Engineer: The target is a cytidyltransferase-like domain-containing protein from a marine sediment metagenome. Its surface mixes oily and charged groups, so a binder must repay the cost of stripping water from whatever it covers.

The target sequence is: MKMVLVSGGFDPLHDGHLDLLEGAAQYGSVIVALTSDAWLVRKKGYAFLPWLVRARILRALEPVHDVINFNDGDNSTCSALLKVLPQIFANGGDRTEADSREHEVCHKFGIKELFDVGGPKKVSSQGLVNDAIFECTGLRP

The starting 72-residue minibinder is: MKSKRKKLSAKEFIKLVIVAALKSSKKYKKYLKKEYGLSDKDAEKVFFAAFFKGYFPLFKYFKNDDFSDFDQ

Folding the sequences together gives this model.
């Protein structure tokens, strides 16, 4: 049975995330490398839900086998890849294919990288926030 | 049998997310007020609107499935 690693903040969780997780589950047991609250603050300026809550929700989803934390201080998934040594690292459609650090780790340890897992979805956590701002205030961020 | 981990009912999911969102809303409102110049009231409205936009569609994964022996 293959281990499939997926990474991200999942905050807030949305249908695009579920498509990714269900797509990844077609390839094996899905382990979510869930980014820290500090990572979310560095990237978005806020964390919508704390890590423990996000992890509990994700663990309740059928396609998810387990959720782990990892050191994301360098803003990459490399430490999670090294910790798990999965057979597959699955990425959604909005993930850059050019992250050379993650690619180098995957190449060195024989980890297969997949992209566009879950299909071409364009729902994003920032998009949800931007829509709420517009609907409540009329401002377009 | 043993992989039947404790699942969240729709009610437990709602409670978990709402309680956590209320605990985190102070920091998020502060961010929205600084970043977008929003009033306290508008920042609160935006926070909960975004919250519902993200989590409302997920209720389908909790409300019917966890369980029923009979789908009445």
């Amino acid at each position: 049975m293959k281990m499939v690693l997926v990474s991200g903040g999942f905050d807030p969780l949305h249908d695009g995330h579920l498509d990714l997780l269900e797509g990844a589950a077609q390839y094996g047991s899905v382990i979510v490398a869930l980014t820290s609250d500090a990572w979310l603050v560095r990237k978005k300026g806020y964390a919508f839900l704390p890590w423990l809550v996000r992890a509990r929700i994700l663990r309740a989803l059928e396609p998810v086998h387990d959720v782990i934390n990892f050191n994301d201080g360098d803003n990459s998934t490399c430490s999670a890849l090294l910790k798990v040594l999965p057979q597959i690292f699955a990425n959604g459609g909005d993930r850059t294919e050019a992250d050379s650090r993650e690619h180098e780790v995957c190449h060195k340890f024989g980890i297969k990288e997949l992209f566009d897992v879950g299909g071409p979805k364009k729902v994003s956590s920032q998009g949800l926030v931007n829509d709420a701002i517009f609907e409540c205030t009329g401002l377009r961020p | 049998m043993k992989s039947k981990r404790k699942k969240l009912s729709a009610k437990e999911f709602i409670k978990l997310v709402i309680v956590a969102a209320l605990k985190s809303s102070k920091k998020y409102k502060k961010y929205l007020k600084k970043e977008y110049g929003l009033s306290d009231k508008d920042a609160e409205k935006v926070f909960f609107a975004a919250f519902f936009k993200g989590y409302f569609p997920l209720f389908k994964y909790f409300k019917n499935d966890d369980f029923s022996d009979f789908d009445q």

Analyst: Every structure and binding effect here is predicted rather than measured.

Engineer: How is the favourability of binding affected by changing binder leucine 38 to phenylalanine, lysine 53 to asparagine and proline 57 to tyrosine?

Analyst: It is predicted to go down. Neither design docks convincingly, so contacts cannot explain why. The starting design remains the baseline.

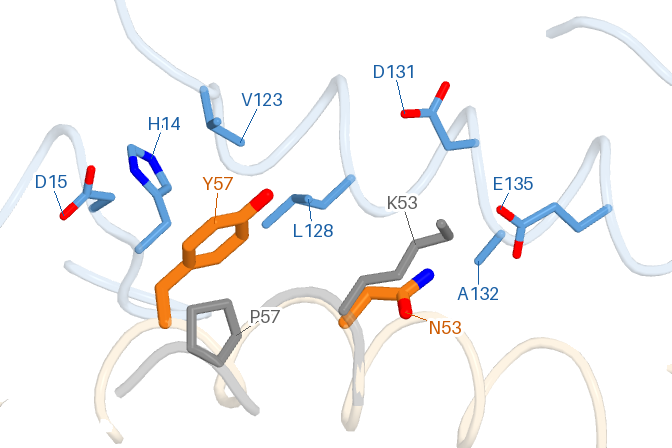
Lysine 53 to asparagine and proline 57 to tyrosine, with old side chains gray, new ones orange, and target residues including Asp15 and Glu135 blue. In every panel, a dashed line is a polar contact in that particular model; only those that persist from model to model count as bonds in the text.

Engineer: Would tyrosine 28 to valine with tyrosine 31 to histidine mature affinity?

Analyst: Yes, predicted affinity rises, and a definite pose emerges. On the binder's first helix, Val28 rests against target Tyr46 and Phe48, while His31 meets target Gly45 and Tyr46 and hydrogen-bonds to the Lys44 backbone. Smaller side chains may fit this target loop better. Both replacements enter the baseline.

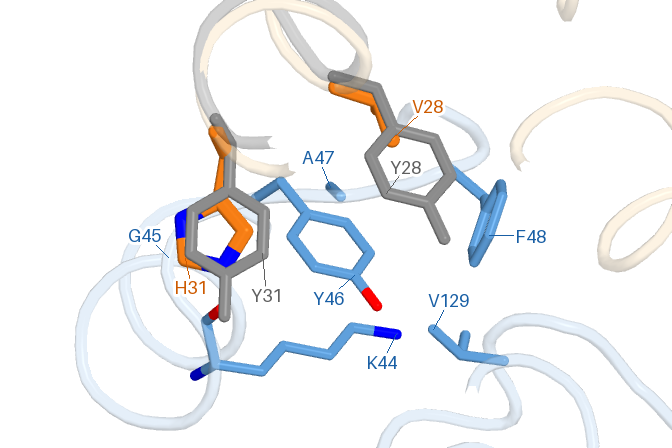
Tyrosine 28 to valine and tyrosine 31 to histidine, with target Lys44, Tyr46 and Phe48.

Engineer: True or false: lysine 6 to glycine with leucine 38 to tyrosine favours binding.

Analyst: False; predicted binding weakens, so the baseline stays. The original loop residues only graze target Ala60 and Thr137, which hardly explains why the pose becomes uncertain.

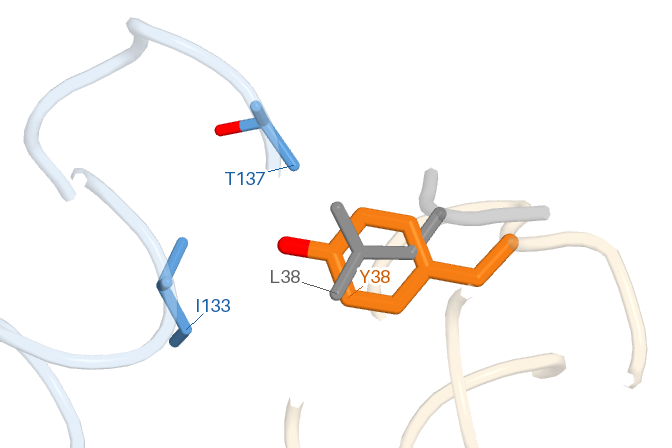
Leucine 38 to tyrosine, with target Ile133 and Thr137.

Engineer: Does the variant with arginine 5 to glutamate and alanine 49 to leucine bind less or more avidly?

Analyst: About equally, by prediction. Loop position 5 stays peripheral, while Leu49 on the binder's second helix settles against target Ala132 and Glu135 without evident benefit. Neither is kept.

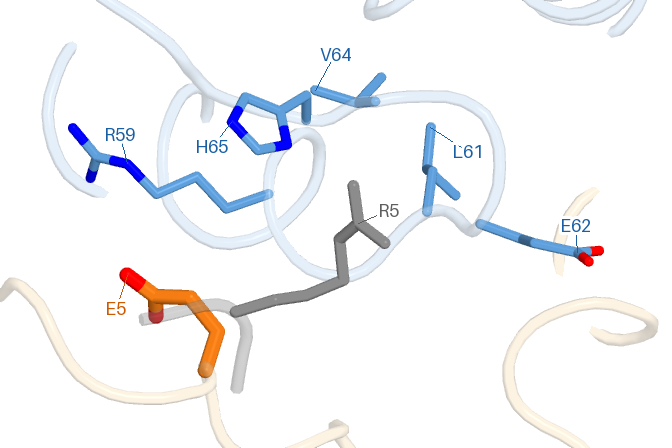
Arginine 5 to glutamate, with target Arg59 and Glu62.

Engineer: Do methionine 1 to serine, serine 3 to proline and leucine 58 to isoleucine reduce affinity?

Analyst: No, predicted affinity seems steady. The binder's tail loses only glancing contacts, and isoleucine, similarly oily, covers the same target Leu13, His14 and Leu18. The baseline stands.

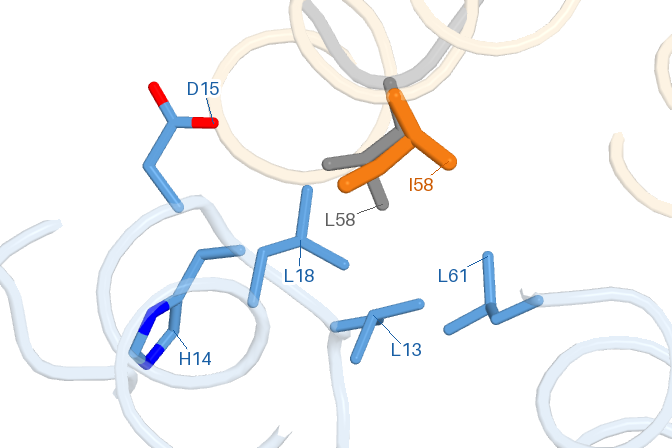
Leucine 58 to isoleucine, with target Leu13, His14 and Leu18.

Engineer: How do serine 24 to asparagine and phenylalanine 51 to leucine affect the favourability of binding?

Analyst: It goes up in the model, and both are kept. Binder Ser24 hydrogen-bonds to the target backbone at Phe48; the longer asparagine also reaches Ala47. Binder position 51 keeps target Phe48 but releases Leu49. Either replacement could be responsible.

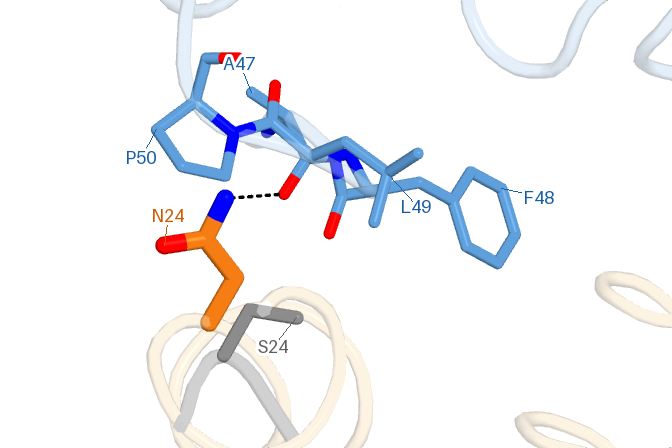
Serine 24 to asparagine, with target Ala47 and Phe48.

Engineer: Would lysine 7 to arginine with alanine 49 to leucine mature affinity?

Analyst: No, computed affinity stays about flat, and neither is kept. Binder position 7 bonds to target Arg56 through its backbone, which either residue supplies. Leucine again adds target Glu135, while contacts elsewhere come and go.

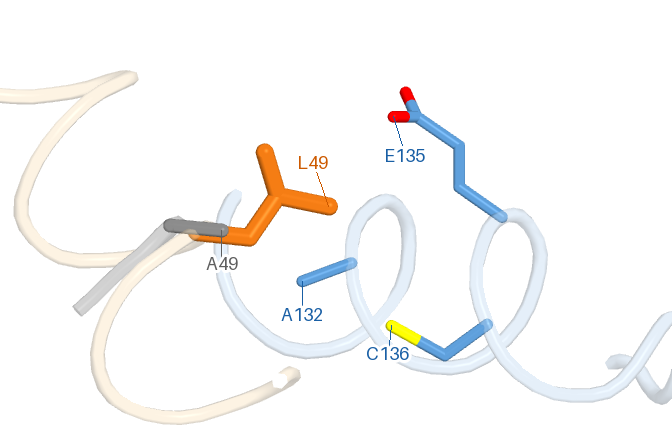
Alanine 49 to leucine, with target Ala132 and Glu135.

Engineer: True or false: lysine 2 to histidine with asparagine 24 to methionine favours binding.

Analyst: False; predicted binding is essentially unaffected, and the baseline holds. Position 2 remains marginal. Methionine exchanges asparagine's hydrogen bonds for packing against target Ala47, Phe48 and Pro50, perhaps an even trade.

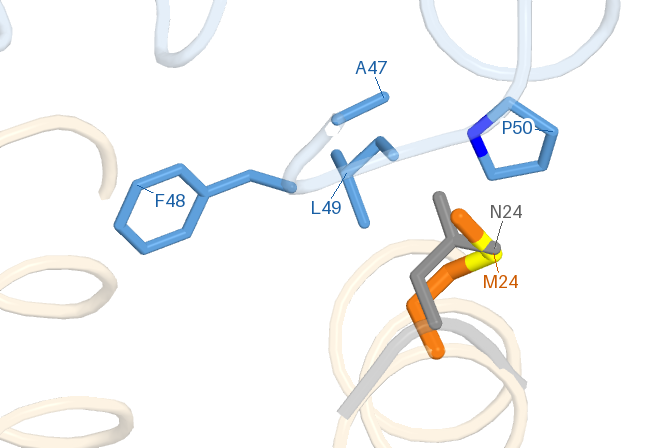
Asparagine 24 to methionine, with target Ala47, Phe48 and Pro50.

Engineer: With tyrosine 36 to leucine and phenylalanine 62 to asparagine, is binding less or more avid?

Analyst: Far less avid, by prediction, with no reliable pose, so both are dropped. Binder Tyr36 hydrogen-bonds to target Gln126 and lies against Ile133 and Pro141; binder Phe62 covers target Ala60. Leucine lacks the hydroxyl and asparagine the oily ring, and either loss may matter.

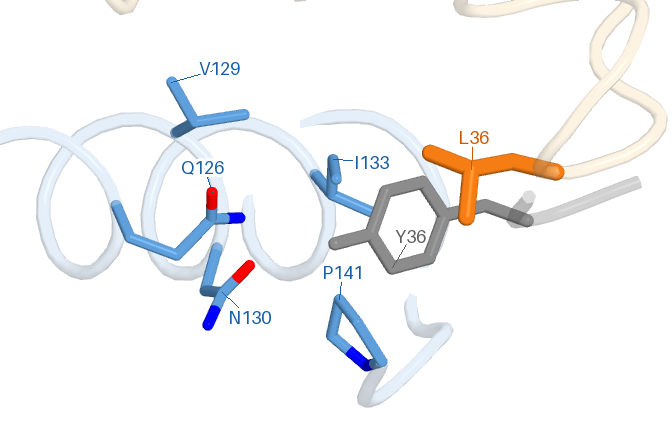
Tyrosine 36 to leucine, with target Gln126, Ile133 and Pro141.

Engineer: Do alanine 49 to glycine, proline 57 to aspartate and phenylalanine 62 to tryptophan reduce affinity?

Analyst: Yes, predicted affinity decreases, and none is kept. Positions 49 and 62 lose hold of target Ala132 and Ala60. Where proline touches target Asp15, aspartate brings a second negative charge, plausibly causing repulsion.

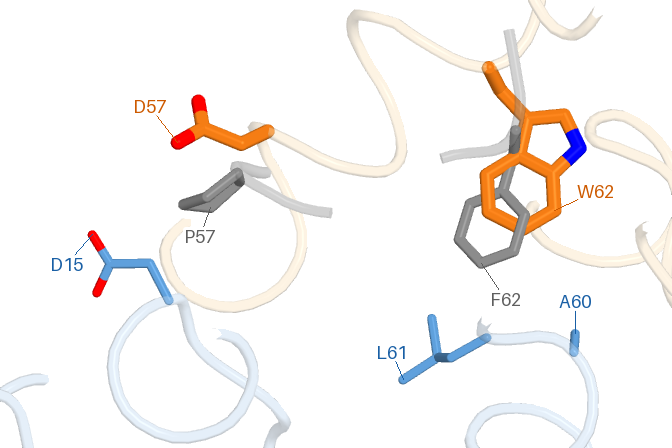
Proline 57 to aspartate and phenylalanine 62 to tryptophan, with target Asp15 and Ala60.

Engineer: How does the favourability of binding respond to phenylalanine 47 to asparagine with leucine 51 back to phenylalanine?

Analyst: It is computed to go down, so the baseline stays. Polar Asn47 largely gives up the ring's contact with target Phe48. Binder Phe51 regains target Leu49, but binder Asn24 loses its bond to target Ala47. The two replacements' effects cannot be separated.

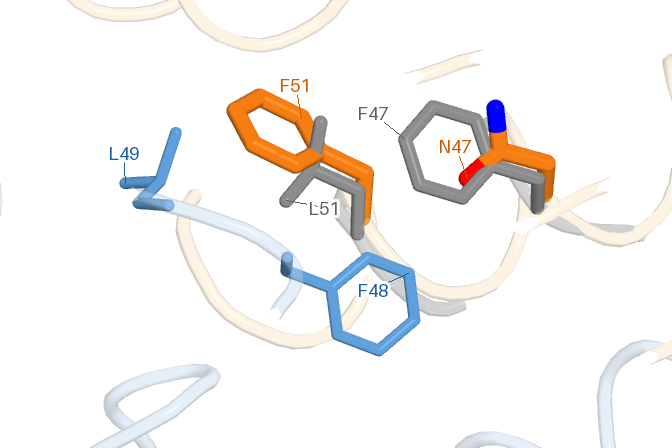
Leucine 51 to phenylalanine and phenylalanine 47 to asparagine, with target Phe48 and Leu49.

Engineer: Would valine 46 to leucine with phenylalanine 47 to methionine mature affinity?

Analyst: No, predicted affinity erodes sharply, and both are discarded. Binder Val46 nestles among target Ala132, Ile133 and Cys136, and binder Phe47 meets target Phe48. The variant has no dependable pose despite staying hydrophobic, suggesting that shape matters here.

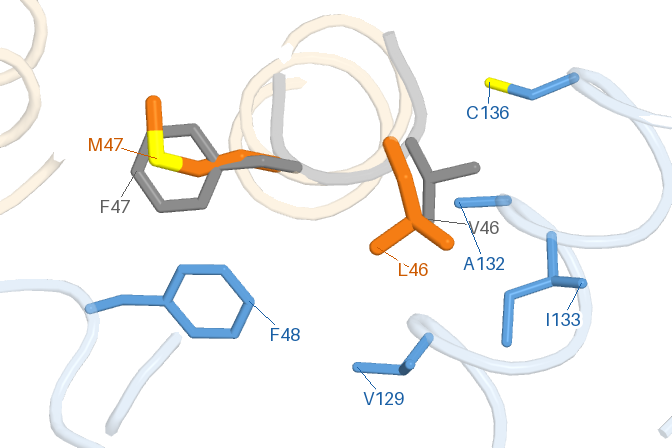
Valine 46 to leucine and phenylalanine 47 to methionine, with target Phe48, Ile133 and Cys136.

Engineer: True or false: tyrosine 55 to leucine with tyrosine 61 to glutamate favours binding.

Analyst: False; modelled binding is about the same, and neither is kept. Leu55 retains only packing against target Leu13, losing a hydrogen bond and broader coverage. Glu61 still touches target Leu18 and Leu61, but swaps a hydrogen bond to target Glu22 for a like-charge encounter. The contacts don't explain this tolerance.

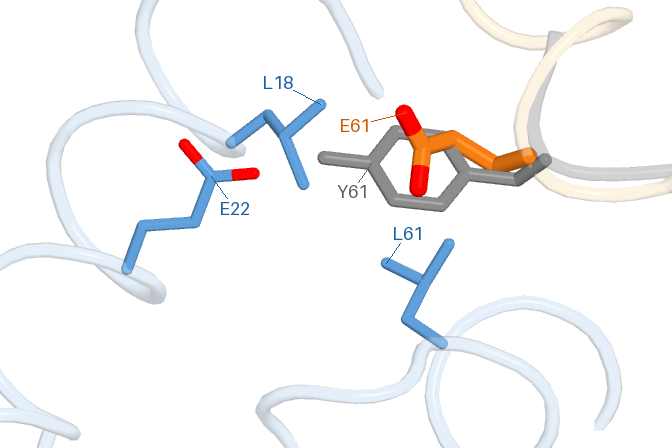
Tyrosine 61 to glutamate, with target Leu18, Glu22 and Leu61.

Engineer: Does the variant with alanine 50 to threonine and glycine 54 to alanine bind less or more avidly?

Analyst: More avidly, by prediction, and it becomes the baseline. Threonine keeps target Phe48 and Val129 and adds Leu128. Alanine reaches target Pro12, where glycine only skims the surface. These small enlargements may fill gaps, and alanine may also steady the binder's second helix.

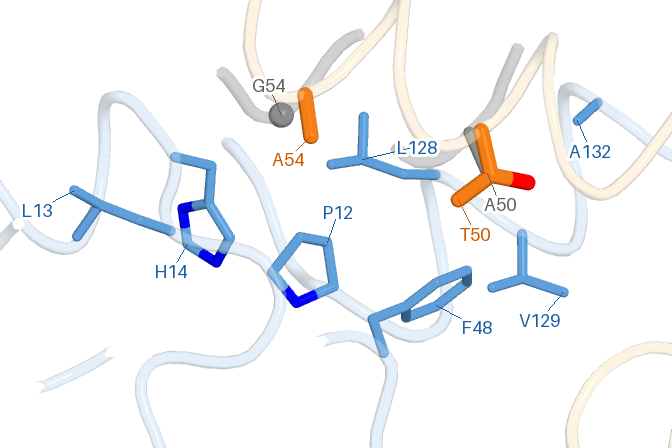
Alanine 50 to threonine and glycine 54 to alanine, with target Pro12, Phe48 and Leu128.

Engineer: Do leucine 38 to tryptophan and alanine 54 to methionine reduce affinity?

Analyst: Yes, predicted affinity falls steeply and the pose becomes uncertain, so the baseline holds. Methionine may overfill the space beside target Pro12, or tryptophan may disturb the binder loop that brushes target Thr137 and Leu139.

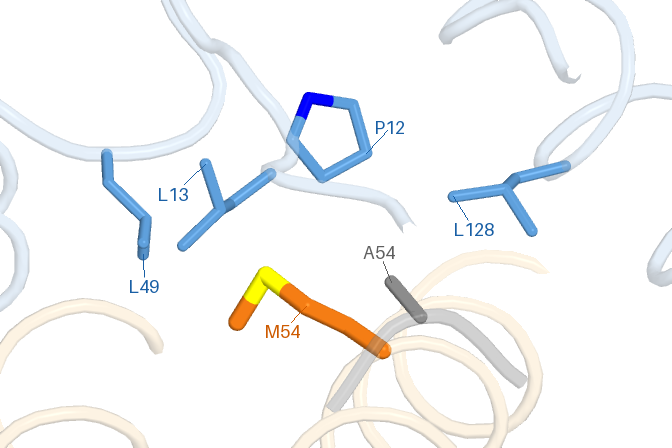
Alanine 54 to methionine, with target Pro12, Leu13, Leu49 and Leu128.

Engineer: How do lysine 6 to glutamate and aspartate 42 to asparagine affect the favourability of binding?

Analyst: It is essentially unaffected in the model, and neither is kept. Glutamate removes a positive charge beside target Arg56, but the bond from the binder's backbone persists and may matter more. Position 42 touches target Thr137 either way.

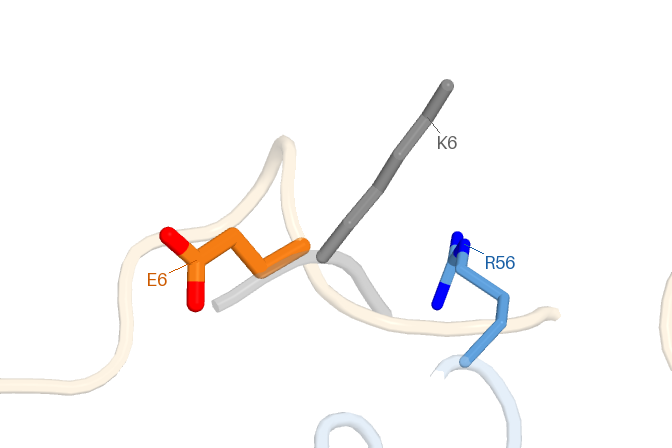
Lysine 6 to glutamate, with target Arg56.

Engineer: Would lysine 11 to arginine, alanine 20 to glycine and aspartate 42 to asparagine mature affinity?

Analyst: Yes, predicted affinity improves, and all three are kept. Position 11 makes no lasting contact, and 42 stays against target Thr137. Glycine loosens contact with target Val53, while binder Asn24 gains target Pro50. Removing a methyl group may let the first helix settle closer, though no variant isolates that.

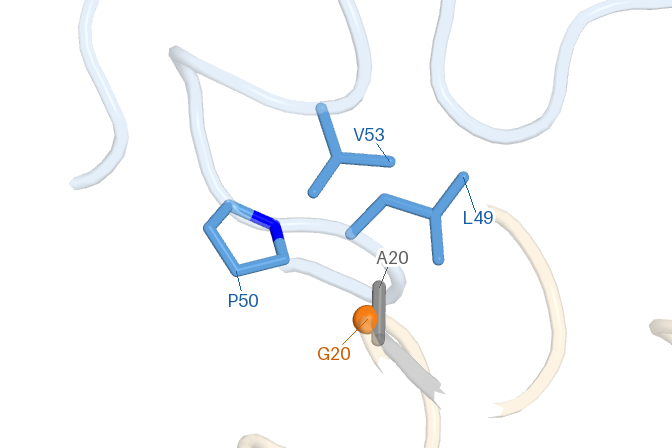
Alanine 20 to glycine, with target Leu49, Pro50 and Val53.

Engineer: True or false: methionine 1 to serine with arginine 5 to glutamate favours binding.

Analyst: False; predicted binding hardly changes, and neither is kept. Position 1 loses faint contacts. Binder Arg5 bonds to the target's Ala60 backbone and touches Glu62; glutamate instead makes a salt bridge with target Arg59 and a backbone bond to Arg56, apparently a comparable arrangement.

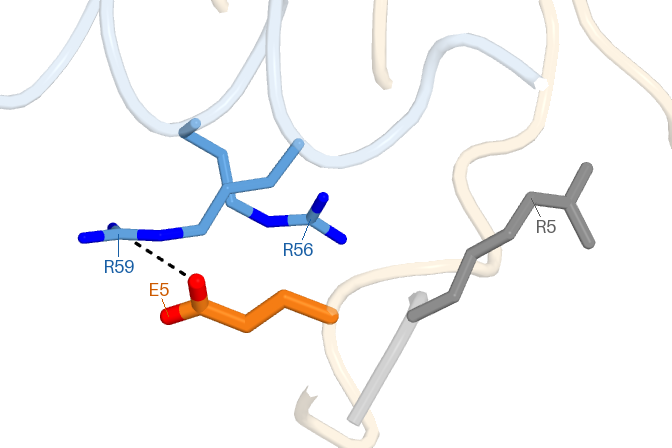
Arginine 5 to glutamate, with the old binder laid onto the new pose beside target Arg56 and Arg59.

Engineer: Which design is best overall?

Analyst: The one carrying Arg11, Gly20, Asn24, Val28, His31, Asn42, Thr50, Leu51 and Ala54. It has a confidently modelled interface and is predicted to bind far better than the start.

Its sequence is: MKSKRKKLSAREFIKLVIVGALKNSKKVKKHLKKEYGLSDKNAEKVFFATLFKAYFPLFKYFKNDDFSDFDQ

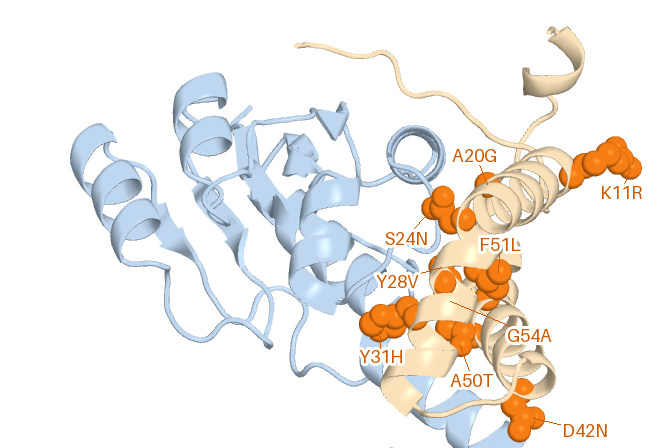
The final complex, with the target pale blue, the binder pale orange and side chains that differ from the start as orange spheres.

Engineer: What does this target want from a binder?

Analyst: The predictions favour surrounding target Phe48 with binder Val28, Phe47, Thr50 and Leu51, while polar Asn24 and His31 bond to that target loop's backbone, though methionine also serves at 24. Against the target helix around Ile133, they favour compact Val46 and the ring and hydroxyl of Tyr36. Small Ala54 suits target Pro12, a branched aliphatic residue at 58 suits target Leu13 and Leu18, and Phe62 suits target Ala60.

They argue against bulk at binder positions 46 and 54, aromatics at 38, negative charge at 57, and giving up the residues at 36, 47 or 62. Because replacements come in groups, each of these preferences remains an inference.